The target is YfiT, a bacterial metal-dependent hydrolase: MPSIPAAHREAFEAYLAGPSRIREAVTGLDQTRLSQRPAGSEWSVRDVIIHLSDAELVRAERLRRIVAEESPELRPFDQDLWKRRLAYLWRDPELALTLLELLCHANAELLRQLDAAGWERSGLHPEFGPMTVGRLVRLGADHFADHAAHIRALRNALAETPRA

The starting design is an 85-residue minibinder: MNTLDIVDELAKEFSPEDIEALRELVDYLAEKFGISRGAPASELGELSRTQAFNDVYLEFKAKYGEKYPNLDPVAVALVQKARAQ

Folding the sequences together gives this model.
């Protein structure tokens, strides 16, 4: 089987480790604080968890289009609209974490089968322009790191807040 | 167990302001969906699984969320207990 190209290996490893880092970031948070928004935040930890799962559904679809189709158009999504309309407050965060892990592992299986040319295939994002497989993976790794830090920041802010 | 029994139980864990928010929420849901305030908690549990419930909750939050900054966690606690019935 082809190996991950050297130029993409660090991003691939960071991407694959992302879901476990999210689980580490949320470990030990009680149910009340899970849904609480600290002052100045529009997002709870629950919202971030559900968002990560939905964003990964979008990444999984983009990966498959880029690999299978010629220069597919990559439709963006409005994360604040999705939070409201997809009922994030009432969704099960454990189901979302499980789905996130499965999507990341399924994407990794596909990525391991690509040769170097496959990693250079691209789609077109209306704001960001050409989106190669390699760039999609780097953005995925960065997305996990940013939200793990986001979760930790939300938890720190909540630590000084009385229970509801 | 009815919805108001759950609100009384949550009063042991949440502030009086949070319980005020829950009572206003229960009243709002009762009017919007035409259900009794004393309806079985399982009825609220099933209602909470619908898109209509989410829409009405967001409407309530738009009107009263600034008054009740802790609304989301206490509402989730109510819904979780109702769904467990």
């Amino acid at each position: 089987m082809p190996s991950i190209p050297a130029a993409h290996r660090e991003a691939f490893e960071a991407y694959l480790a992302g879901p476990s880092r999210i689980r580490e970031a949320v470990t030990g948070l009680d149910q009340t604080r899970l849904s609480q928004r600290p002052a100045g935040s529009e997002w709870s930890v629950r919202d971030v968890i559900i968002h990560l799962s939905d964003a990964e559904l979008v990444r999984a679809e983009r990966l498959r289009r880029i690999v299978a189709e010629e220069s597919p158009e990559l439709r963006p999504f409005d994360q604040d609209l999705w939070k409201r309309r997809l009922a994030y407050l009432w969704r099960d965060p454990e189901l979302a974490l499980t789905l996130l892990e499965l999507l990341c592992h399924a994407n990794a299986e596909l990525l391991r089968q690509l040769d170097a040319a496959g990693w250079e295939r691209s789609g077109l994002h209306p704001e960001f322009g050409p989106m190669t497989v390699g760039r999609l993976v780097r953005l995925g790794a960065d997305h996990f790191a940013d939200h793990a830090a986001h979760i930790r920041a939300l938890r720190n802010a909540l630590a000084e807040t009385p229970r509801a | 167990m009815n919805t108001l029994d759950i609100v009384d139980e949550l009063a042991k864990e949440f502030s009086p302001e949070d319980i005020e928010a829950l009572r206003e929420l229960v009243d709002y849901l009762a009017e919007k969906f035409g259900i009794s305030r004393g309806a079985p908690a399982s009825e609220l549990g099933e209602l909470s699984r619908t898109q209509a419930f989410n829409d009405v909750y967001l409407e309530f939050k738009a009107k009263y969320g600034e008054k009740y900054p802790n609304l989301d966690p206490v509402a989730v606690a109510l819904v979780q207990k109702a769904r467990a019935q």

The site centres on the target's Leu89 and Trp90, flanked by Arg84 and Arg85 and by the stretch from Ser35 to Arg37. The binder meets it with helices 4 and 5. Every structure and binding outcome here is a prediction, with no experimental measurement behind it.

The first mutant carries D18Y, in binder helix 2, and computed binding is essentially unchanged. Asp18 has no lasting contact with the target. The tyrosine reaches the target's terminal Ala164, as does binder Pro73, but touching a chain end seems to be worth little. The starting design remains the running best.

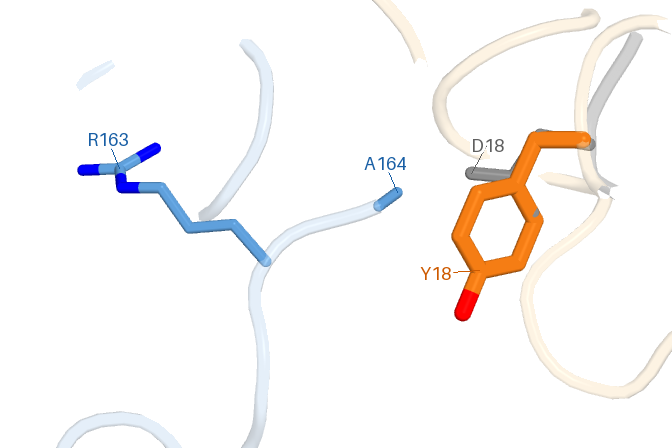
D18Y near target Arg163 and Ala164, with the old side chain in gray, the new one in orange and target residues in blue. The close-ups each come from a single predicted structure, whose polar contacts are dashed; a bond that most other predictions lack is treated as absent in the text.

Pairing Y57S in helix 4 with P73R in helix 5 brings a large predicted loss. In the running best, Tyr57 lies against target Leu89 and Trp90, and Pro73 against target Ser35 and Gln36. The mutant cannot be placed reliably on the target, so its contacts are unknown and neither mutation can be singled out.

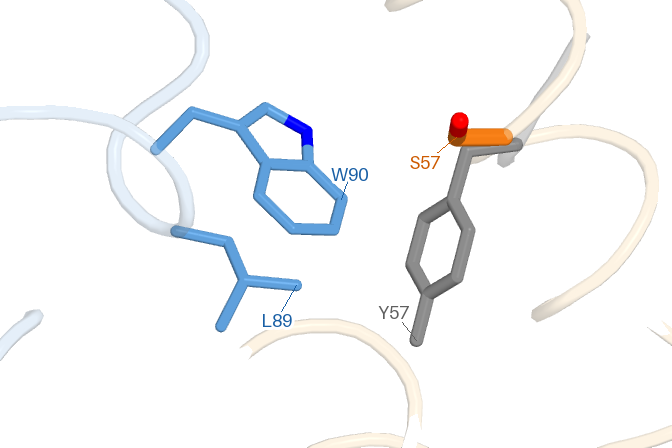
Y57S beside target Leu89 and Trp90, with the mutant laid onto the earlier design's pose.

With N70M, in the loop between helices 4 and 5, the binder is predicted to bind more tightly. Asn70 only grazes target Gln36, whereas methionine packs against it. A longer, nonpolar side chain probably covers the glutamine's methylene groups better. This mutant becomes the running best.

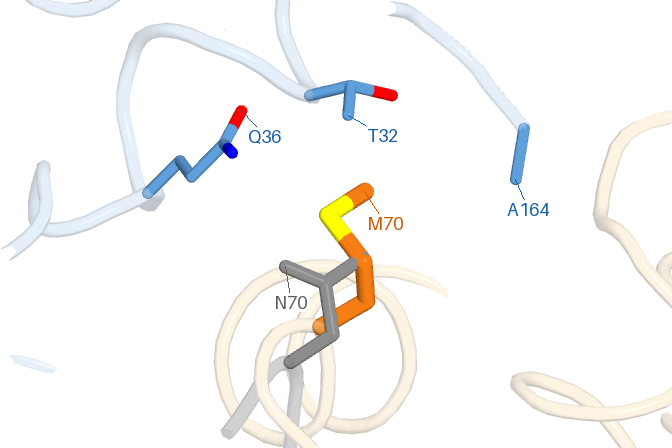
N70M with target Thr32, Gln36 and Ala164.

Y57Q sends computed binding sharply down. Glutamine still meets target Trp90 but gives up the tyrosine's contact with Leu89, and binder Val76 loses Trp90 too. A new contact between binder Asp18 and target Ala164 does not compensate. The broad aromatic ring seems to span the hydrophobic pair in a way that a slim polar side chain cannot.

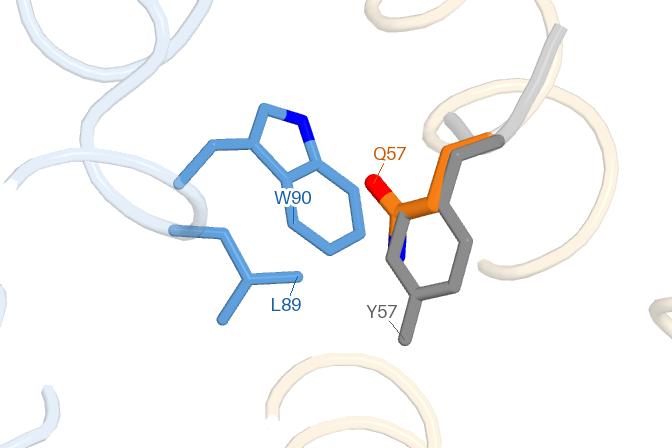
Y57Q with target Leu89 and Trp90.

K67R, in helix 4, makes no appreciable difference to predicted binding. The positive charge is retained and neither side chain steadily engages the target. Lys67 stays.

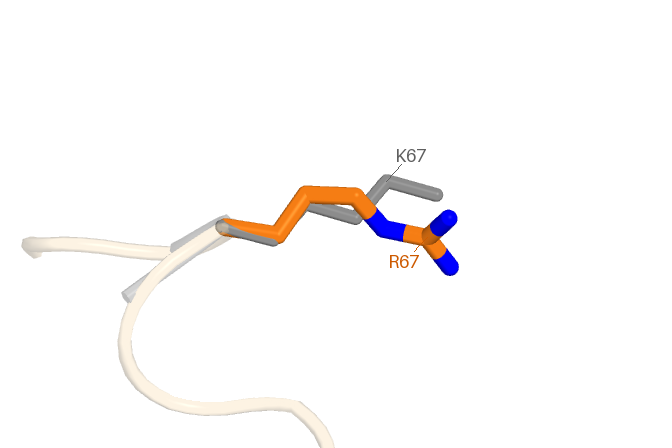
K67R, with no target residue near enough to draw.

Computed binding holds level with Q51N, also in helix 4. Although Gln51 hydrogen-bonds to the backbone of target Arg85 in the starting model, it only brushes that residue in the running best. The shorter asparagine does the same and is not kept.

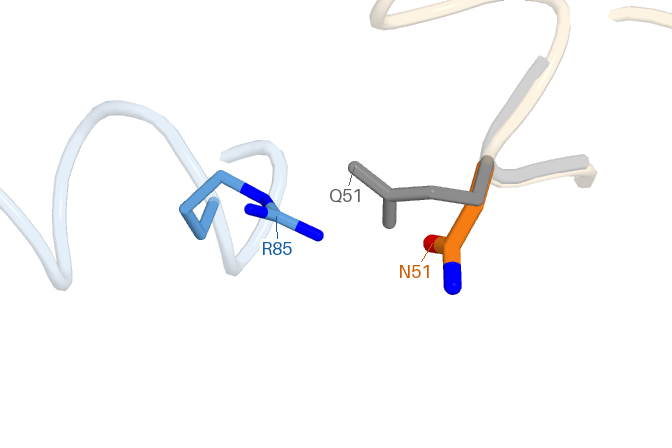
Q51N next to target Arg85.

The F53Y mutant is predicted to bind far more weakly. Phe53, in helix 4, rests against target Trp90, and the mutant yields no trustworthy bound arrangement. Tyrosine adds only a hydroxyl, which may be hard to fit or costly to bury here, though there are no contacts to confirm either idea.

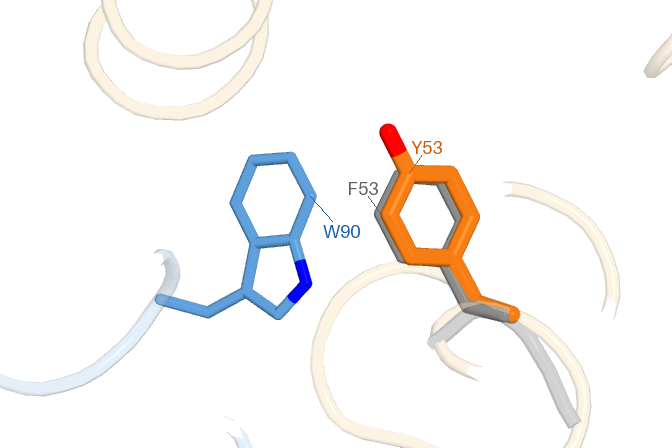
F53Y next to target Trp90.

Combining Q51N with R83Q in helix 5 gives a predicted loss. Binder Arg83 hydrogen-bonds to the backbone of target Trp90, while neither Gln83 nor Asn51 holds any steady contact. Since Q51N alone is neutral, the likely cause is R83Q, whose shorter side chain presumably cannot reach that backbone.

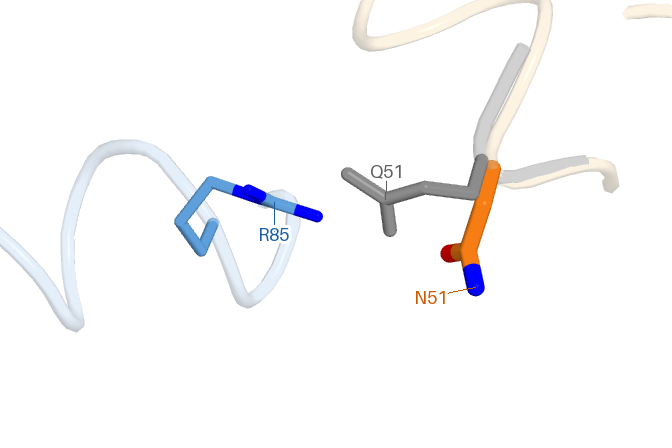
Q51N in the double mutant, with target Arg85.

K61S, in helix 4, raises computed binding. Lys61 puts a positive charge close to target Arg37, whereas serine hydrogen-bonds to that arginine. Relief of repulsion and the new bond may both contribute. Binder Met70 also shifts from target Gln36 to Thr32. The running best now carries N70M and K61S.

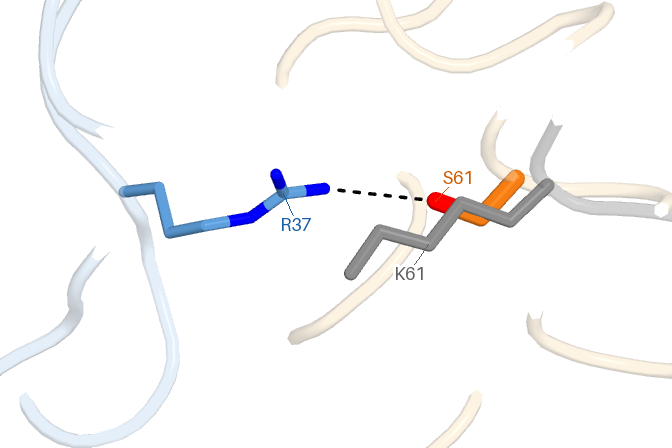
K61S facing target Arg37.

For D72N, in helix 5, the result is a large predicted loss. Asp72 forms a salt bridge with target Arg37 and leans on Leu89. Asparagine keeps Leu89, packs against target Ser35 and hydrogen-bonds to its backbone, but the salt bridge is gone, along with the contact between binder Asn54 and target Ala87. Aspartate and asparagine are nearly the same size, which points to charge as the property that matters.

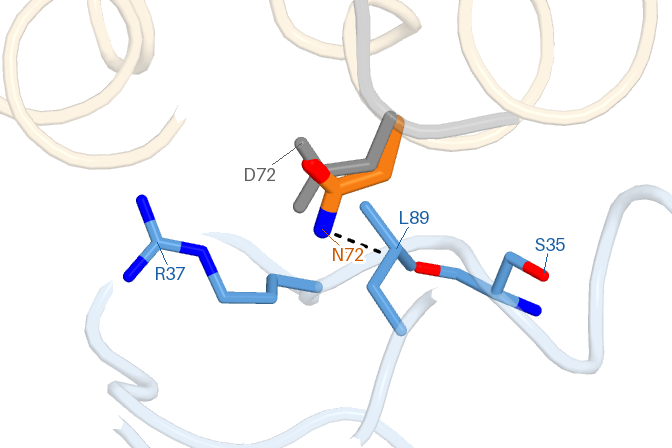
D72N with target Ser35, Arg37 and Leu89.

A mutant carrying D72Y and V76T is predicted to bind much more weakly. It removes the acidic partner of target Arg37 and adds a hydroxyl where Val76, in helix 5, touches target Leu89 and Trp90. Either could hurt, but the two arrive together and the modelled complex is too uncertain to interpret.

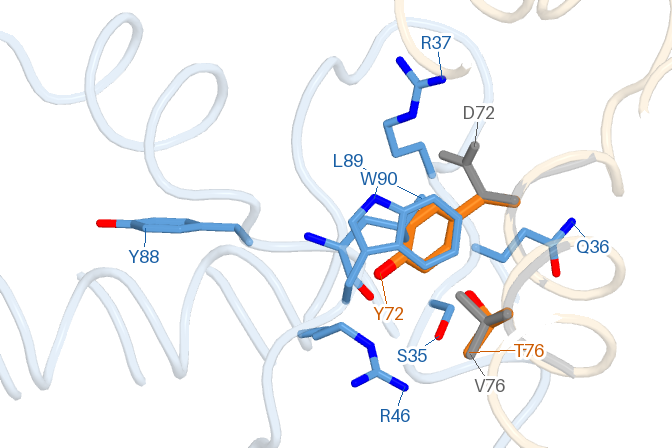
D72Y and V76T laid onto the earlier design's pose, with target residues including Arg37, Leu89 and Trp90.

With F53T, computed binding drops steeply. Threonine loses the phenylalanine's contact with target Trp90, and binder Asn54 slips off target Ala87. Taken with F53Y, this suggests that position 53 needs a side chain that is both large and nonpolar.

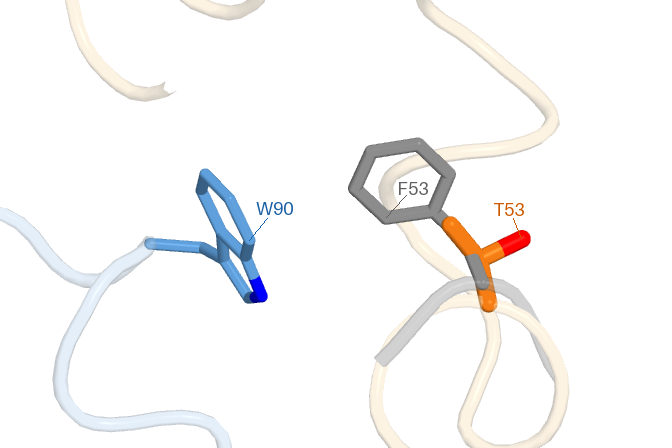
F53T beside target Trp90.

N54M in helix 4, together with A75E in helix 5, produces a large predicted loss. Asn54 hydrogen-bonds to target Trp90 and the backbone of Arg84 while nestling against Ala87 and Trp90, and methionine cannot replace those bonds. Ala75 only skims Trp90, but glutamate there could bring a charge up to the hydrophobic patch. No dependable binding geometry emerges, and the blame cannot be divided.

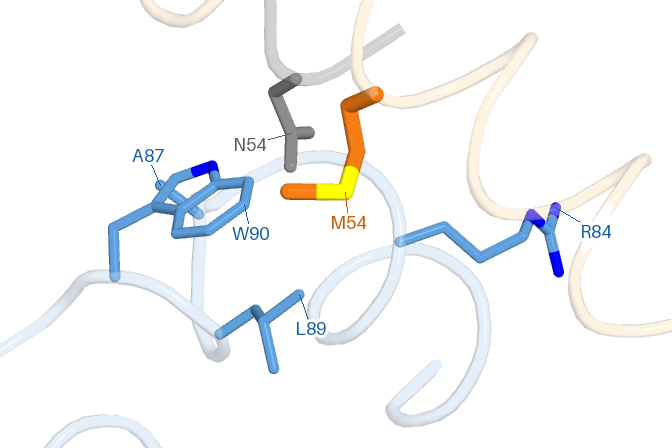
N54M with target Arg84, Ala87, Leu89 and Trp90.

Q51L and M70Y together give a predicted gain. Leu51 makes only glancing contact with target Arg85 and Ala87, much as Gln51 does with Arg85. Tyr70 trades the methionine's contact with target Thr32 for packing against Gln36 and Arg163, whose flat end groups suit an aromatic ring. The contacts change more at position 70, but neither mutation is tested alone, so the gain belongs to the pair. Both join the running best.

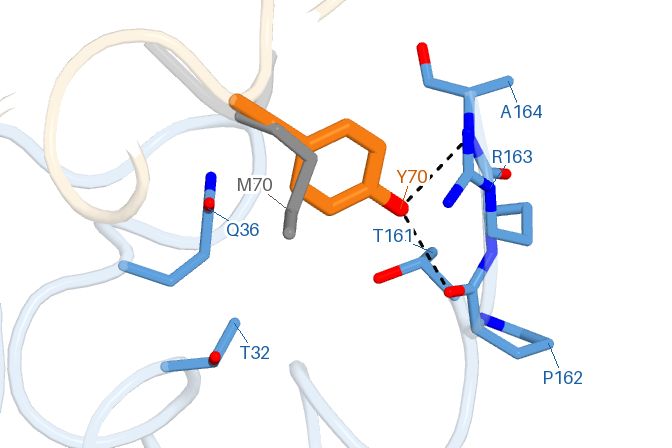
M70Y among target residues including Thr32, Gln36 and Arg163.

P73A lowers computed binding. Pro73 by now sits against target Thr32, Ser35 and Gln36, and alanine keeps Thr32 and Gln36 but loses Ser35. The proline ring probably fills this spot better than a methyl group, and its rigidity may help shape this end of helix 5.

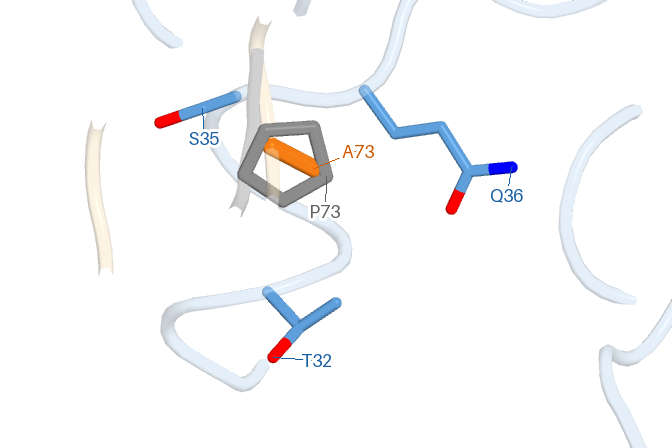
P73A with target Thr32, Ser35 and Gln36.

On its own, D72Y is predicted to weaken binding greatly. Tyrosine packs against target Ser35, Leu89 and Trp90 and hydrogen-bonds to the Leu89 backbone, while binder Ala75 settles onto Trp90. However, the salt bridge to Arg37 disappears, binder Pro73 leaves Thr32 and Ser35, and binder Val76 leaves Leu89. As with D72N, new neutral contacts do not appear to repay the loss of the charge pair.

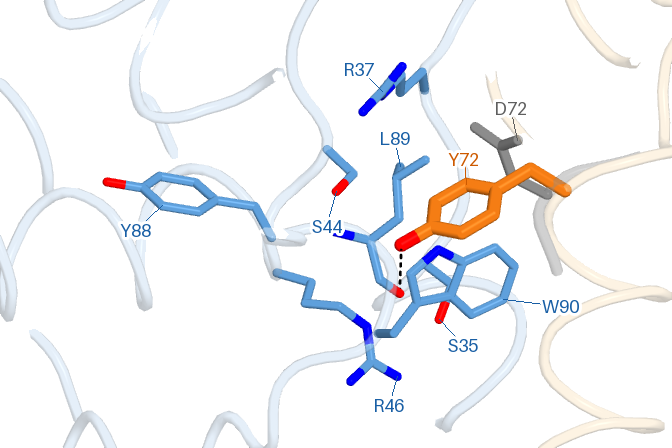
D72Y among target residues including Ser35, Arg37, Leu89 and Trp90.

The best design overall carries Q51L, K61S and N70Y (by way of methionine), and is predicted to bind far more tightly than the start: MNTLDIVDELAKEFSPEDIEALRELVDYLAEKFGISRGAPASELGELSRTLAFNDVYLEFSAKYGEKYPYLDPVAVALVQKARAQ

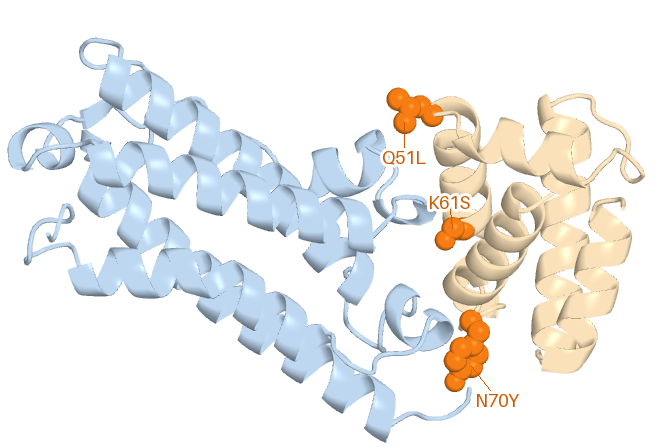
The final complex, with the target in pale blue, the binder in pale orange and side chains that differ from the start as orange spheres.

Against YfiT, the predictions favor a hydrophobic cradle for target Leu89 and Trp90, built from binder Phe53, Tyr57, Val76 and Val79. The evidence is clearest for phenylalanine at 53 and an aromatic ring at 57, since Val76 is never changed alone and Val79 is untested. Hydrogen bonds border this patch, from a small amide at 54 and a long arginine at 83. Facing target Arg37, the predictions favor a negative charge at 72 and a small, neutral hydrogen-bonding residue at 61. Near target Gln36 they favor proline at 73 and a large packing side chain at 70, with tyrosine faring best in the company of Leu51.

The changes to avoid are those that shrink the rings around target Trp90 or make them more polar, shorten binder Arg83, neutralize binder Asp72, or put a positive charge beside target Arg37. Even substitutions as conservative as F53Y and D72N carry a large predicted cost, while those tried at the outlying binder positions 18 and 67 make little difference.